Antibody Fv designs against a Nephilidae PDZ domain-containing protein

The target was a PDZ domain-containing protein from Nephilidae, possibly a single domain of the full protein.

Target sequence: MSAKCIWVQLNGPPWGFRMKEEIKGDGASLVVSRVNSKGREQGLKEGDRVLSVNGQPTAEMTHADAQRVIRESSSGIELQIERYSI

Starting antibody Fv: VH: QVQLVQSGAEVKETGESLNISCKVSGNSSTYYTVSWVRQMPGNGLEWMGRIFVADSDTNYRPSFQGHVTISADKSTSTAYLQWRSLKASDTAMYYCARPVVVRIPGTGSSHLTFIWGQGTMVTVSS VL: EIVMTQSPLTLPVTPGAPASISCRSSQSLLDDDGYNYLDWYLQKPGQSPQLLIYLVSNRASGVPDRFSGSGSGTDFTLKISRVEAEDVGVYYCMQSLFDYDFGQGTRLEIK

Predicted starting complex, target first:
Amino acid sequence: MSAKCIWVQLNGPPWGFRMKEEIKGDGASLVVSRVNSKGREQGLKEGDRVLSVNGQPTAEMTHADAQRVIRESSSGIELQIERYSI
Amino acid sequence: QVQLVQSGAEVKETGESLNISCKVSGNSSTYYTVSWVRQMPGNGLEWMGRIFVADSDTNYRPSFQGHVTISADKSTSTAYLQWRSLKASDTAMYYCARPVVVRIPGTGSSHLTFIWGQGTMVTVSS
Amino acid sequence: EIVMTQSPLTLPVTPGAPASISCRSSQSLLDDDGYNYLDWYLQKPGQSPQLLIYLVSNRASGVPDRFSGSGSGTDFTLKISRVEAEDVGVYYCMQSLFDYDFGQGTRLEIK
């Protein structure tokens, strides 16, 4: 199993996904919890870990702030995500 | 403006391999998907799966998993639908389709809808 | 997978008459963003499918206003107020919430 980093470009609201904070052994992260077809077509999957929003690492922001930046955007956003593959 | 051009019609026998193509032009990036849709003779449309061109991540309708292979070459903006061994039941029209953004009138919101290639007729005789 | 059921499957219509096509889904297409993810496509004879209506009621560019869509949740309707000869073809509803599923298609014919 390997992890890979993927850039995802979302073209406008509705964004086609939800996030939740997920706590695993080493800490908390923002994880994509639900994706509809719009989100999937733009490259998101459930389980993706959100590493950055518009180039800003989520480690440098609160998870609430990261969610607010996405929710309040009226134009496209760029996400970097980490995904595990089988 | 985005356009999809598919390879030409194919007449094959059972057990032969086949690779049909879908060239996508007018894209500004590799951040898009290509879906394949089957239309069996006299029947409706059936989504088979898609590939995200930038990283070749594929998703199949479960009934097609393992029966066809979807691939892409991002350097040529071309997606492929491949069979290792054709069956007579593979006789159908095959469309590629690619989401494009449409605006929702009176809002700042958008939706993704398909634009379609011209279709590739595949005929498999037994 | 969401089962999409259209009726009727064949619809013969006199030119100038209204037409109505029903589409029902096995699950609600209403997402928590407030949109119903139901689109309509038209496949004219010998052609690829083309977008007709998206998100229930929005007409695609170039689609005449005699076409209208309505519905929510699991029940949707496409209406043509006055059928013209150029409207002949097969009409498909498609859910676009959980990947894609099409209805069986409704063949509109001039009688």

The site combined a loop around N11 to P14, strand residues R18 and R34, and the stretch from N36 to K45, including helical S37, K38, R40, E41 and Q42. Numbering ran sequentially along each chain, without an antibody numbering scheme. All structures and outcomes were computed, and none was confirmed by experiment.

In the starting design, the first lead, the heavy chain surrounded target E41 and reached the target loop with CDR-H3. The light chain met target R18, R34, N36 and S37.

With heavy-chain H111W in CDR-H3, the design was probably a stronger binder than the start. Histidine had made no steady target contact, whereas tryptophan lay against target P14 and K38. Its broad ring plausibly suited the proline ring and the hydrocarbon stem of lysine. Heavy-chain R103 and S110 also gained contacts with target N11, although a few contacts elsewhere disappeared. This design became the current lead.

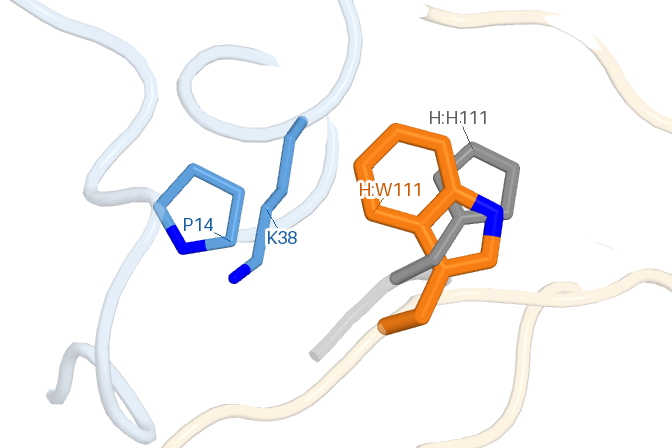
Heavy-chain H111W beside target P14 and K38, with the old side chain gray, the new one orange and target residues blue. In every panel, a dashed line is a polar contact in that particular model; a bond that most other predictions lack is treated as absent in the text.

With light-chain S96T in CDR-L3, the binder was expected to track the current lead closely. A backbone hydrogen bond to target S37 faded to a marginal contact, apparently at little cost. Serine was kept.

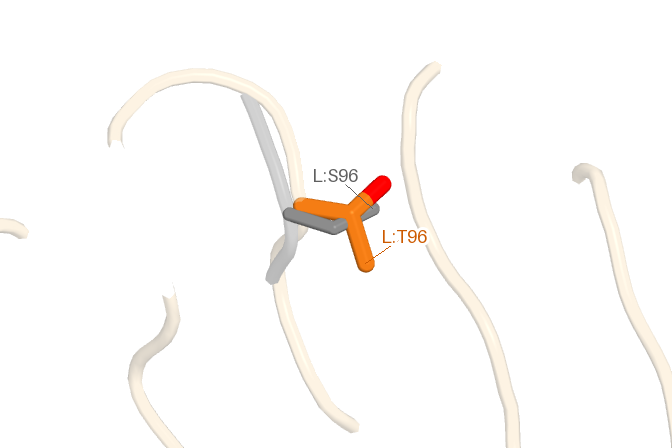
The site of light-chain S96T.

According to the model, heavy-chain A54P in CDR-H2 likely diminished binding. Neither residue touched the target steadily, but heavy-chain R103 stopped resting against target N11. Proline may have strained the loop, though the contacts offered no clear explanation. Alanine stayed.

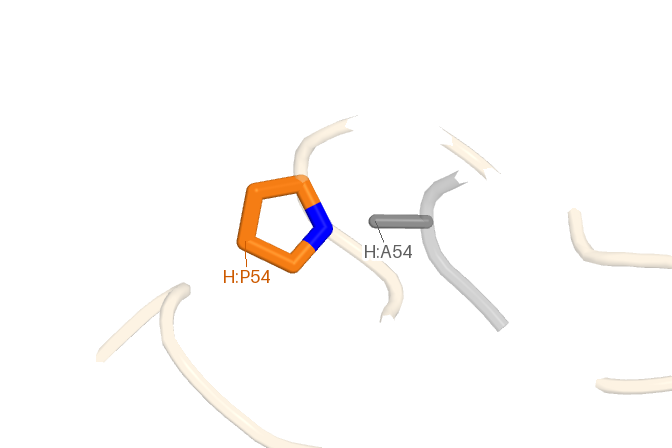
The site of heavy-chain A54P.

Light-chain L97Y in CDR-L3 fell far below the current lead in predicted binding. Leucine had nestled against target N36 and shared a backbone-to-backbone hydrogen bond with S37, while tyrosine only grazed both. The larger ring probably could not fit while keeping the backbones paired, and the mutation was dropped.

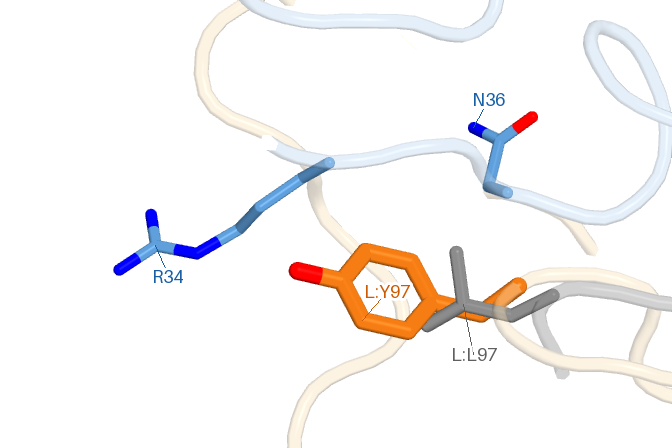
Light-chain L97Y near target R34 and N36.

Upon light-chain Y37L in CDR-L1, the complex was predicted to form far less readily. Tyrosine had contacted target P14 and N36 and hydrogen-bonded to N36; leucine kept only the packing on N36. Heavy-chain contacts with target N11 also thinned. New salt bridges to target R18 and R40 did not compensate, suggesting that a flat, polar ring suited this spot better. Tyrosine remained.

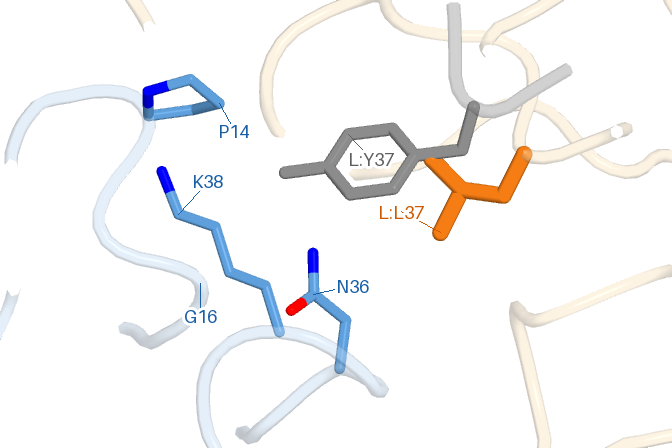
Light-chain Y37L with target P14, G16, N36 and K38.

The design carrying heavy-chain T113P in CDR-H3 was modelled to bind more tightly than the current lead. Neither residue made steady target contact, and light-chain Y100 even lost its packing on target E41, so contacts did not explain the gain. Proline may have steadied the backbone just after the interface residues heavy-chain W111 and L112. It joined H111W in the current lead.

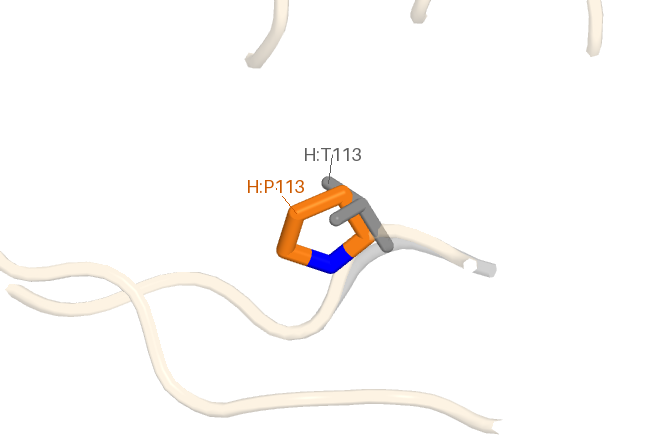
The site of heavy-chain T113P.

Against the current lead, light-chain S96N was probably an equally good binder. Both serine and asparagine only brushed target S37. Together with the threonine result, this suggested that the position accepted various small polar residues. The lead was unchanged.

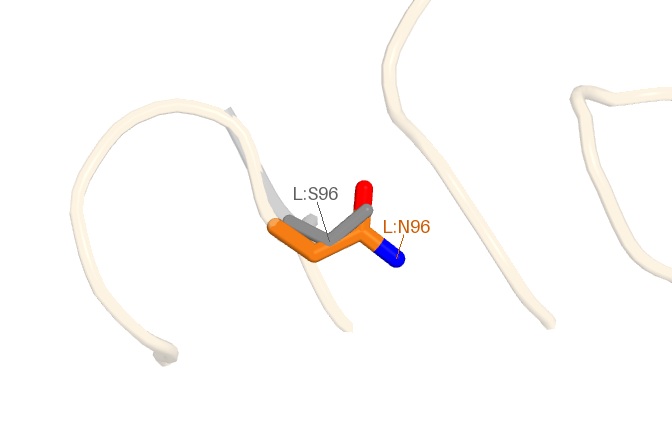
The site of light-chain S96N.

With heavy-chain S110I in CDR-H3, the binder was expected to underperform the current lead by a wide margin. Isoleucine kept the backbone bonds to target P13 and K38 and packed against N11, G12 and K38, but lost serine's other hydrogen bonds to N11 and K38. Heavy-chain R103 also left target N11, and heavy-chain W111 left P14. A branched, nonpolar side chain may have unsettled its neighbours in this polar spot. The mutation was discarded.

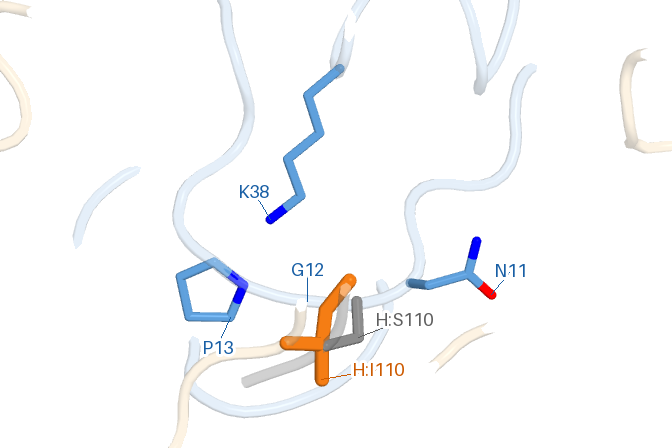
Heavy-chain S110I with target N11, G12, P13 and K38.

The model indicated that heavy-chain T33S in CDR-H1 likely enhanced binding. Serine preserved the hydrogen bond to target E41 while giving up threonine's packing on it. Heavy-chain Y31 gained a hydrogen bond to target R40 and contact with G43, heavy-chain F52 shifted from G43 to R40, and heavy-chain R50 no longer sat close to the like-charged R40. Removing a methyl group seemingly let these neighbours settle better. The mutation entered the current lead.

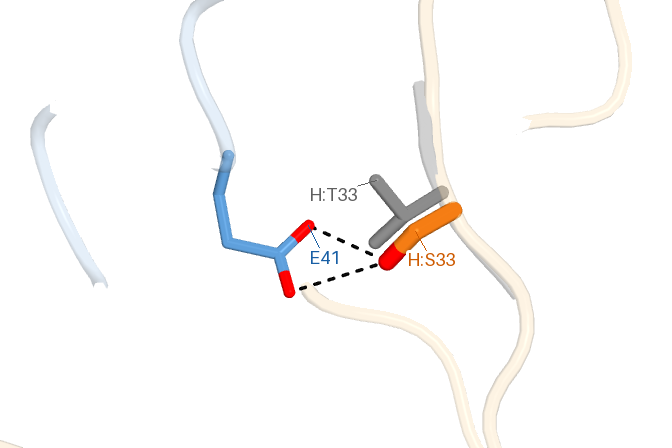
Heavy-chain T33S beside target E41.

Predicted binding with heavy-chain S110R paralleled that of the current lead. Arginine lost the same hydrogen bonds as isoleucine, so those bonds were apparently dispensable. It kept the backbone bonds to target P13 and K38, lay against N11 and G12, and left the heavy-chain R103 and W111 contacts intact. Its flexible, polar side chain was perhaps easier to accommodate. Serine was retained.

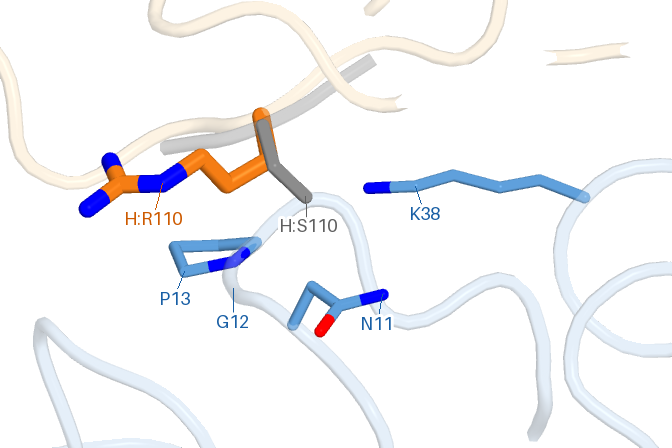
Heavy-chain S110R with target N11, G12, P13 and K38.

After light-chain D32S in CDR-L1, the complex was computed to form about as readily. Salt bridges to target R18 and R34 gave way to a hydrogen bond with R18. Light-chain D31 still paired with R34, which may have made the second charge unnecessary. The mutation was not adopted.

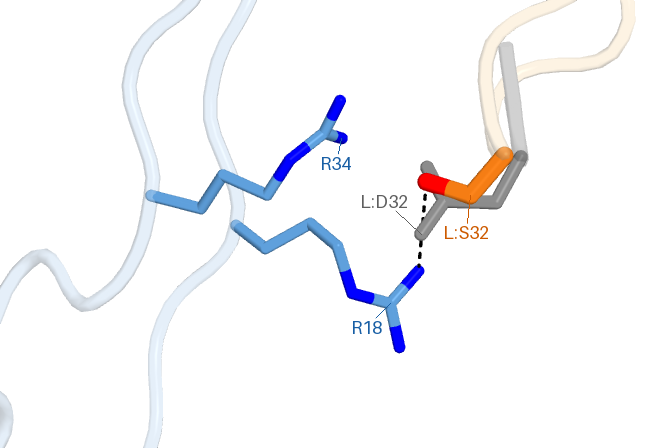
Light-chain D32S with target R18 and R34.

The light-chain L55N design, altered in CDR-L2, was predicted to bind about as tightly as the current lead. Neither residue held a steady target contact. Elsewhere, heavy-chain Y31 lost its bond to target R40 and heavy-chain S109 gained contact with P13, among other shifts with no evident net effect. Leucine stayed.

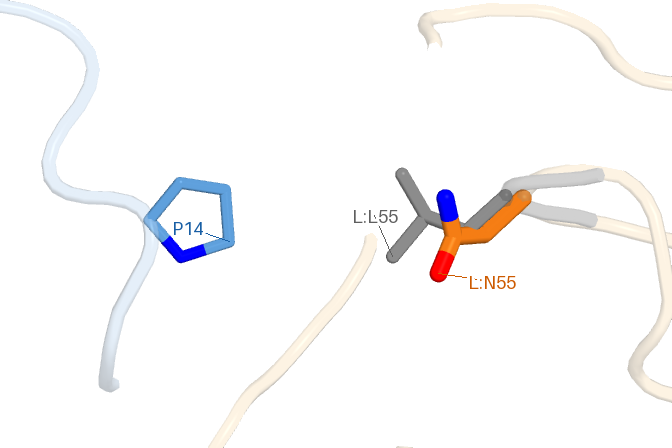
Light-chain L55N near target P14.

Compared with the current lead, heavy-chain S33N was probably the weaker binder. Asparagine still hydrogen-bonded to target E41 and also pressed against it. However, the heavy-chain Y31 and F52 contacts gained with serine disappeared, and heavy-chain R50 again approached target R40. Extra bulk seemed to undo the arrangement that serine allowed, so serine was kept.

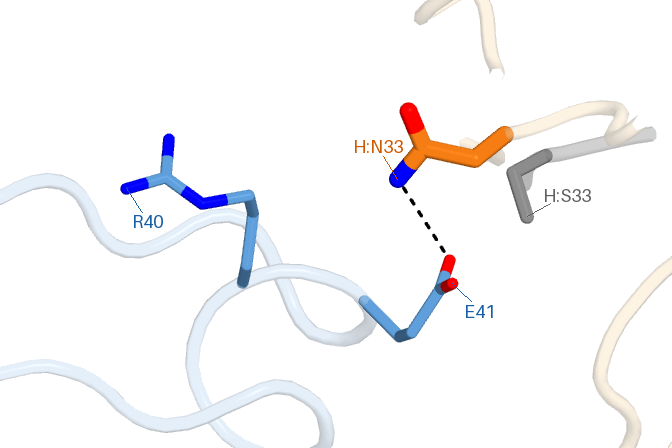
Heavy-chain S33N with target R40 and E41.

With heavy-chain R103N in CDR-H3, the binder was expected to keep pace with the current lead. Arginine had rested on target N11 and hydrogen-bonded to its backbone, whereas asparagine scarcely reached it. These contacts therefore seemed minor, and their loss alone was unlikely to explain the earlier declines. Arginine remained.

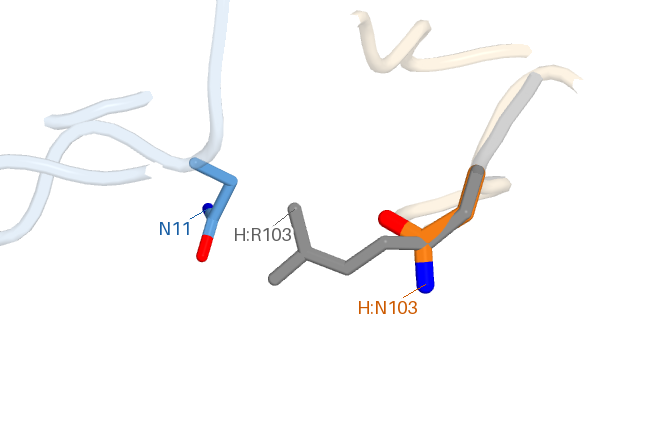
Heavy-chain R103N beside target N11.

In the model, light-chain Y37H likely had little effect on binding. Histidine only skimmed target P14, N36 and K38. Light-chain D31 lost its bonds to target R34 and N36, while light-chain D33 gained contact with P14 and a hydrogen bond to the W15 backbone. Since both histidine and leucine lacked tyrosine's bond to N36, a polar aromatic ring may have mattered more than that bond. The lead stood.

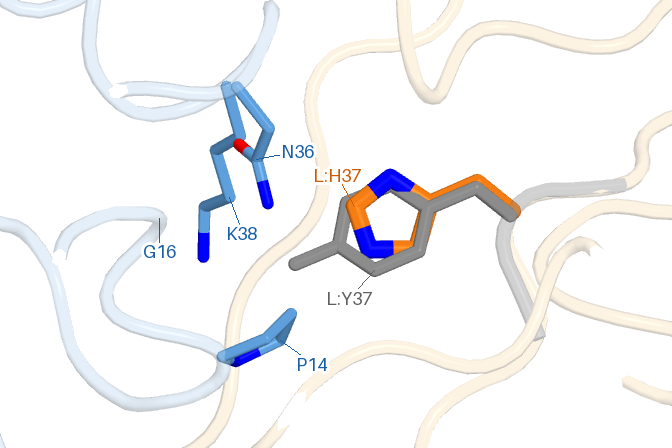
Light-chain Y37H with target P14, G16, N36 and K38.

Heavy-chain S33I greatly underperformed the current lead in predicted binding. Isoleucine pressed against target E41 but could not hydrogen-bond to its carboxylate. Heavy-chain Y31 lost its bond to target R40, heavy-chain F52 left E41, and heavy-chain R50 moved near R40. Added bulk and a missing hydrogen-bond donor probably both hurt, and the mutation was rejected.

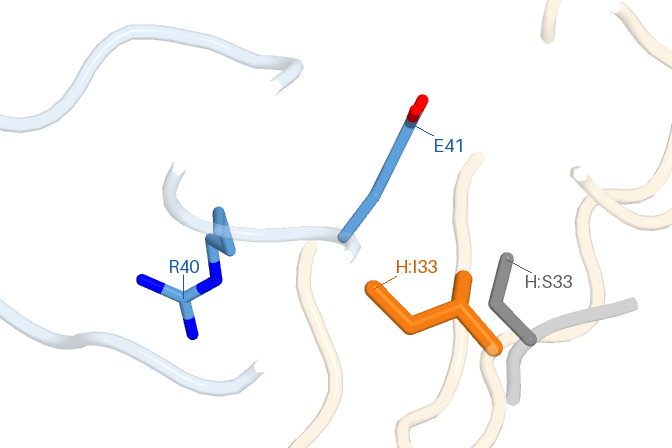
Heavy-chain S33I with target R40 and E41.

The best design carried heavy-chain T33S, H111W and T113P, with the light chain unchanged. It was predicted to bind far better than the start, through a confidently modelled interface.

Final sequence: VH: QVQLVQSGAEVKETGESLNISCKVSGNSSTYYSVSWVRQMPGNGLEWMGRIFVADSDTNYRPSFQGHVTISADKSTSTAYLQWRSLKASDTAMYYCARPVVVRIPGTGSSWLPFIWGQGTMVTVSS VL: EIVMTQSPLTLPVTPGAPASISCRSSQSLLDDDGYNYLDWYLQKPGQSPQLLIYLVSNRASGVPDRFSGSGSGTDFTLKISRVEAEDVGVYYCMQSLFDYDFGQGTRLEIK

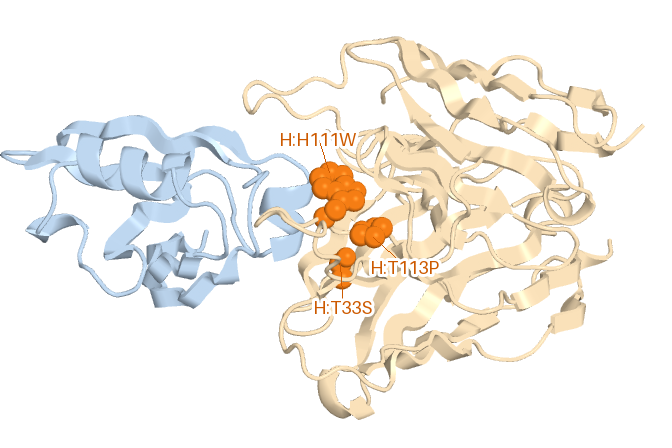
The final complex, with the target pale blue, the binder pale orange and side chains differing from the start as orange spheres.

Overall, the predictions favored a very small hydrogen-bond donor at heavy-chain 33, facing target E41 alongside heavy-chain R50 and light-chain Y100. They favored tryptophan at heavy-chain 111 against target P14 and K38, supported by proline at 113, and serine or arginine at heavy-chain 110, with its backbone bonded to target P13 and K38. On the light chain, they favored leucine at 97 beside target N36 and S37, and a polar aromatic ring at 37. Light-chain 32, 55 and 96 and heavy-chain 103 tolerated the polar replacements tried. The choices to avoid, by these predictions, were larger residues at heavy-chain 33, isoleucine at heavy-chain 110, proline at heavy-chain 54, leucine at light-chain 37 and tyrosine at light-chain 97.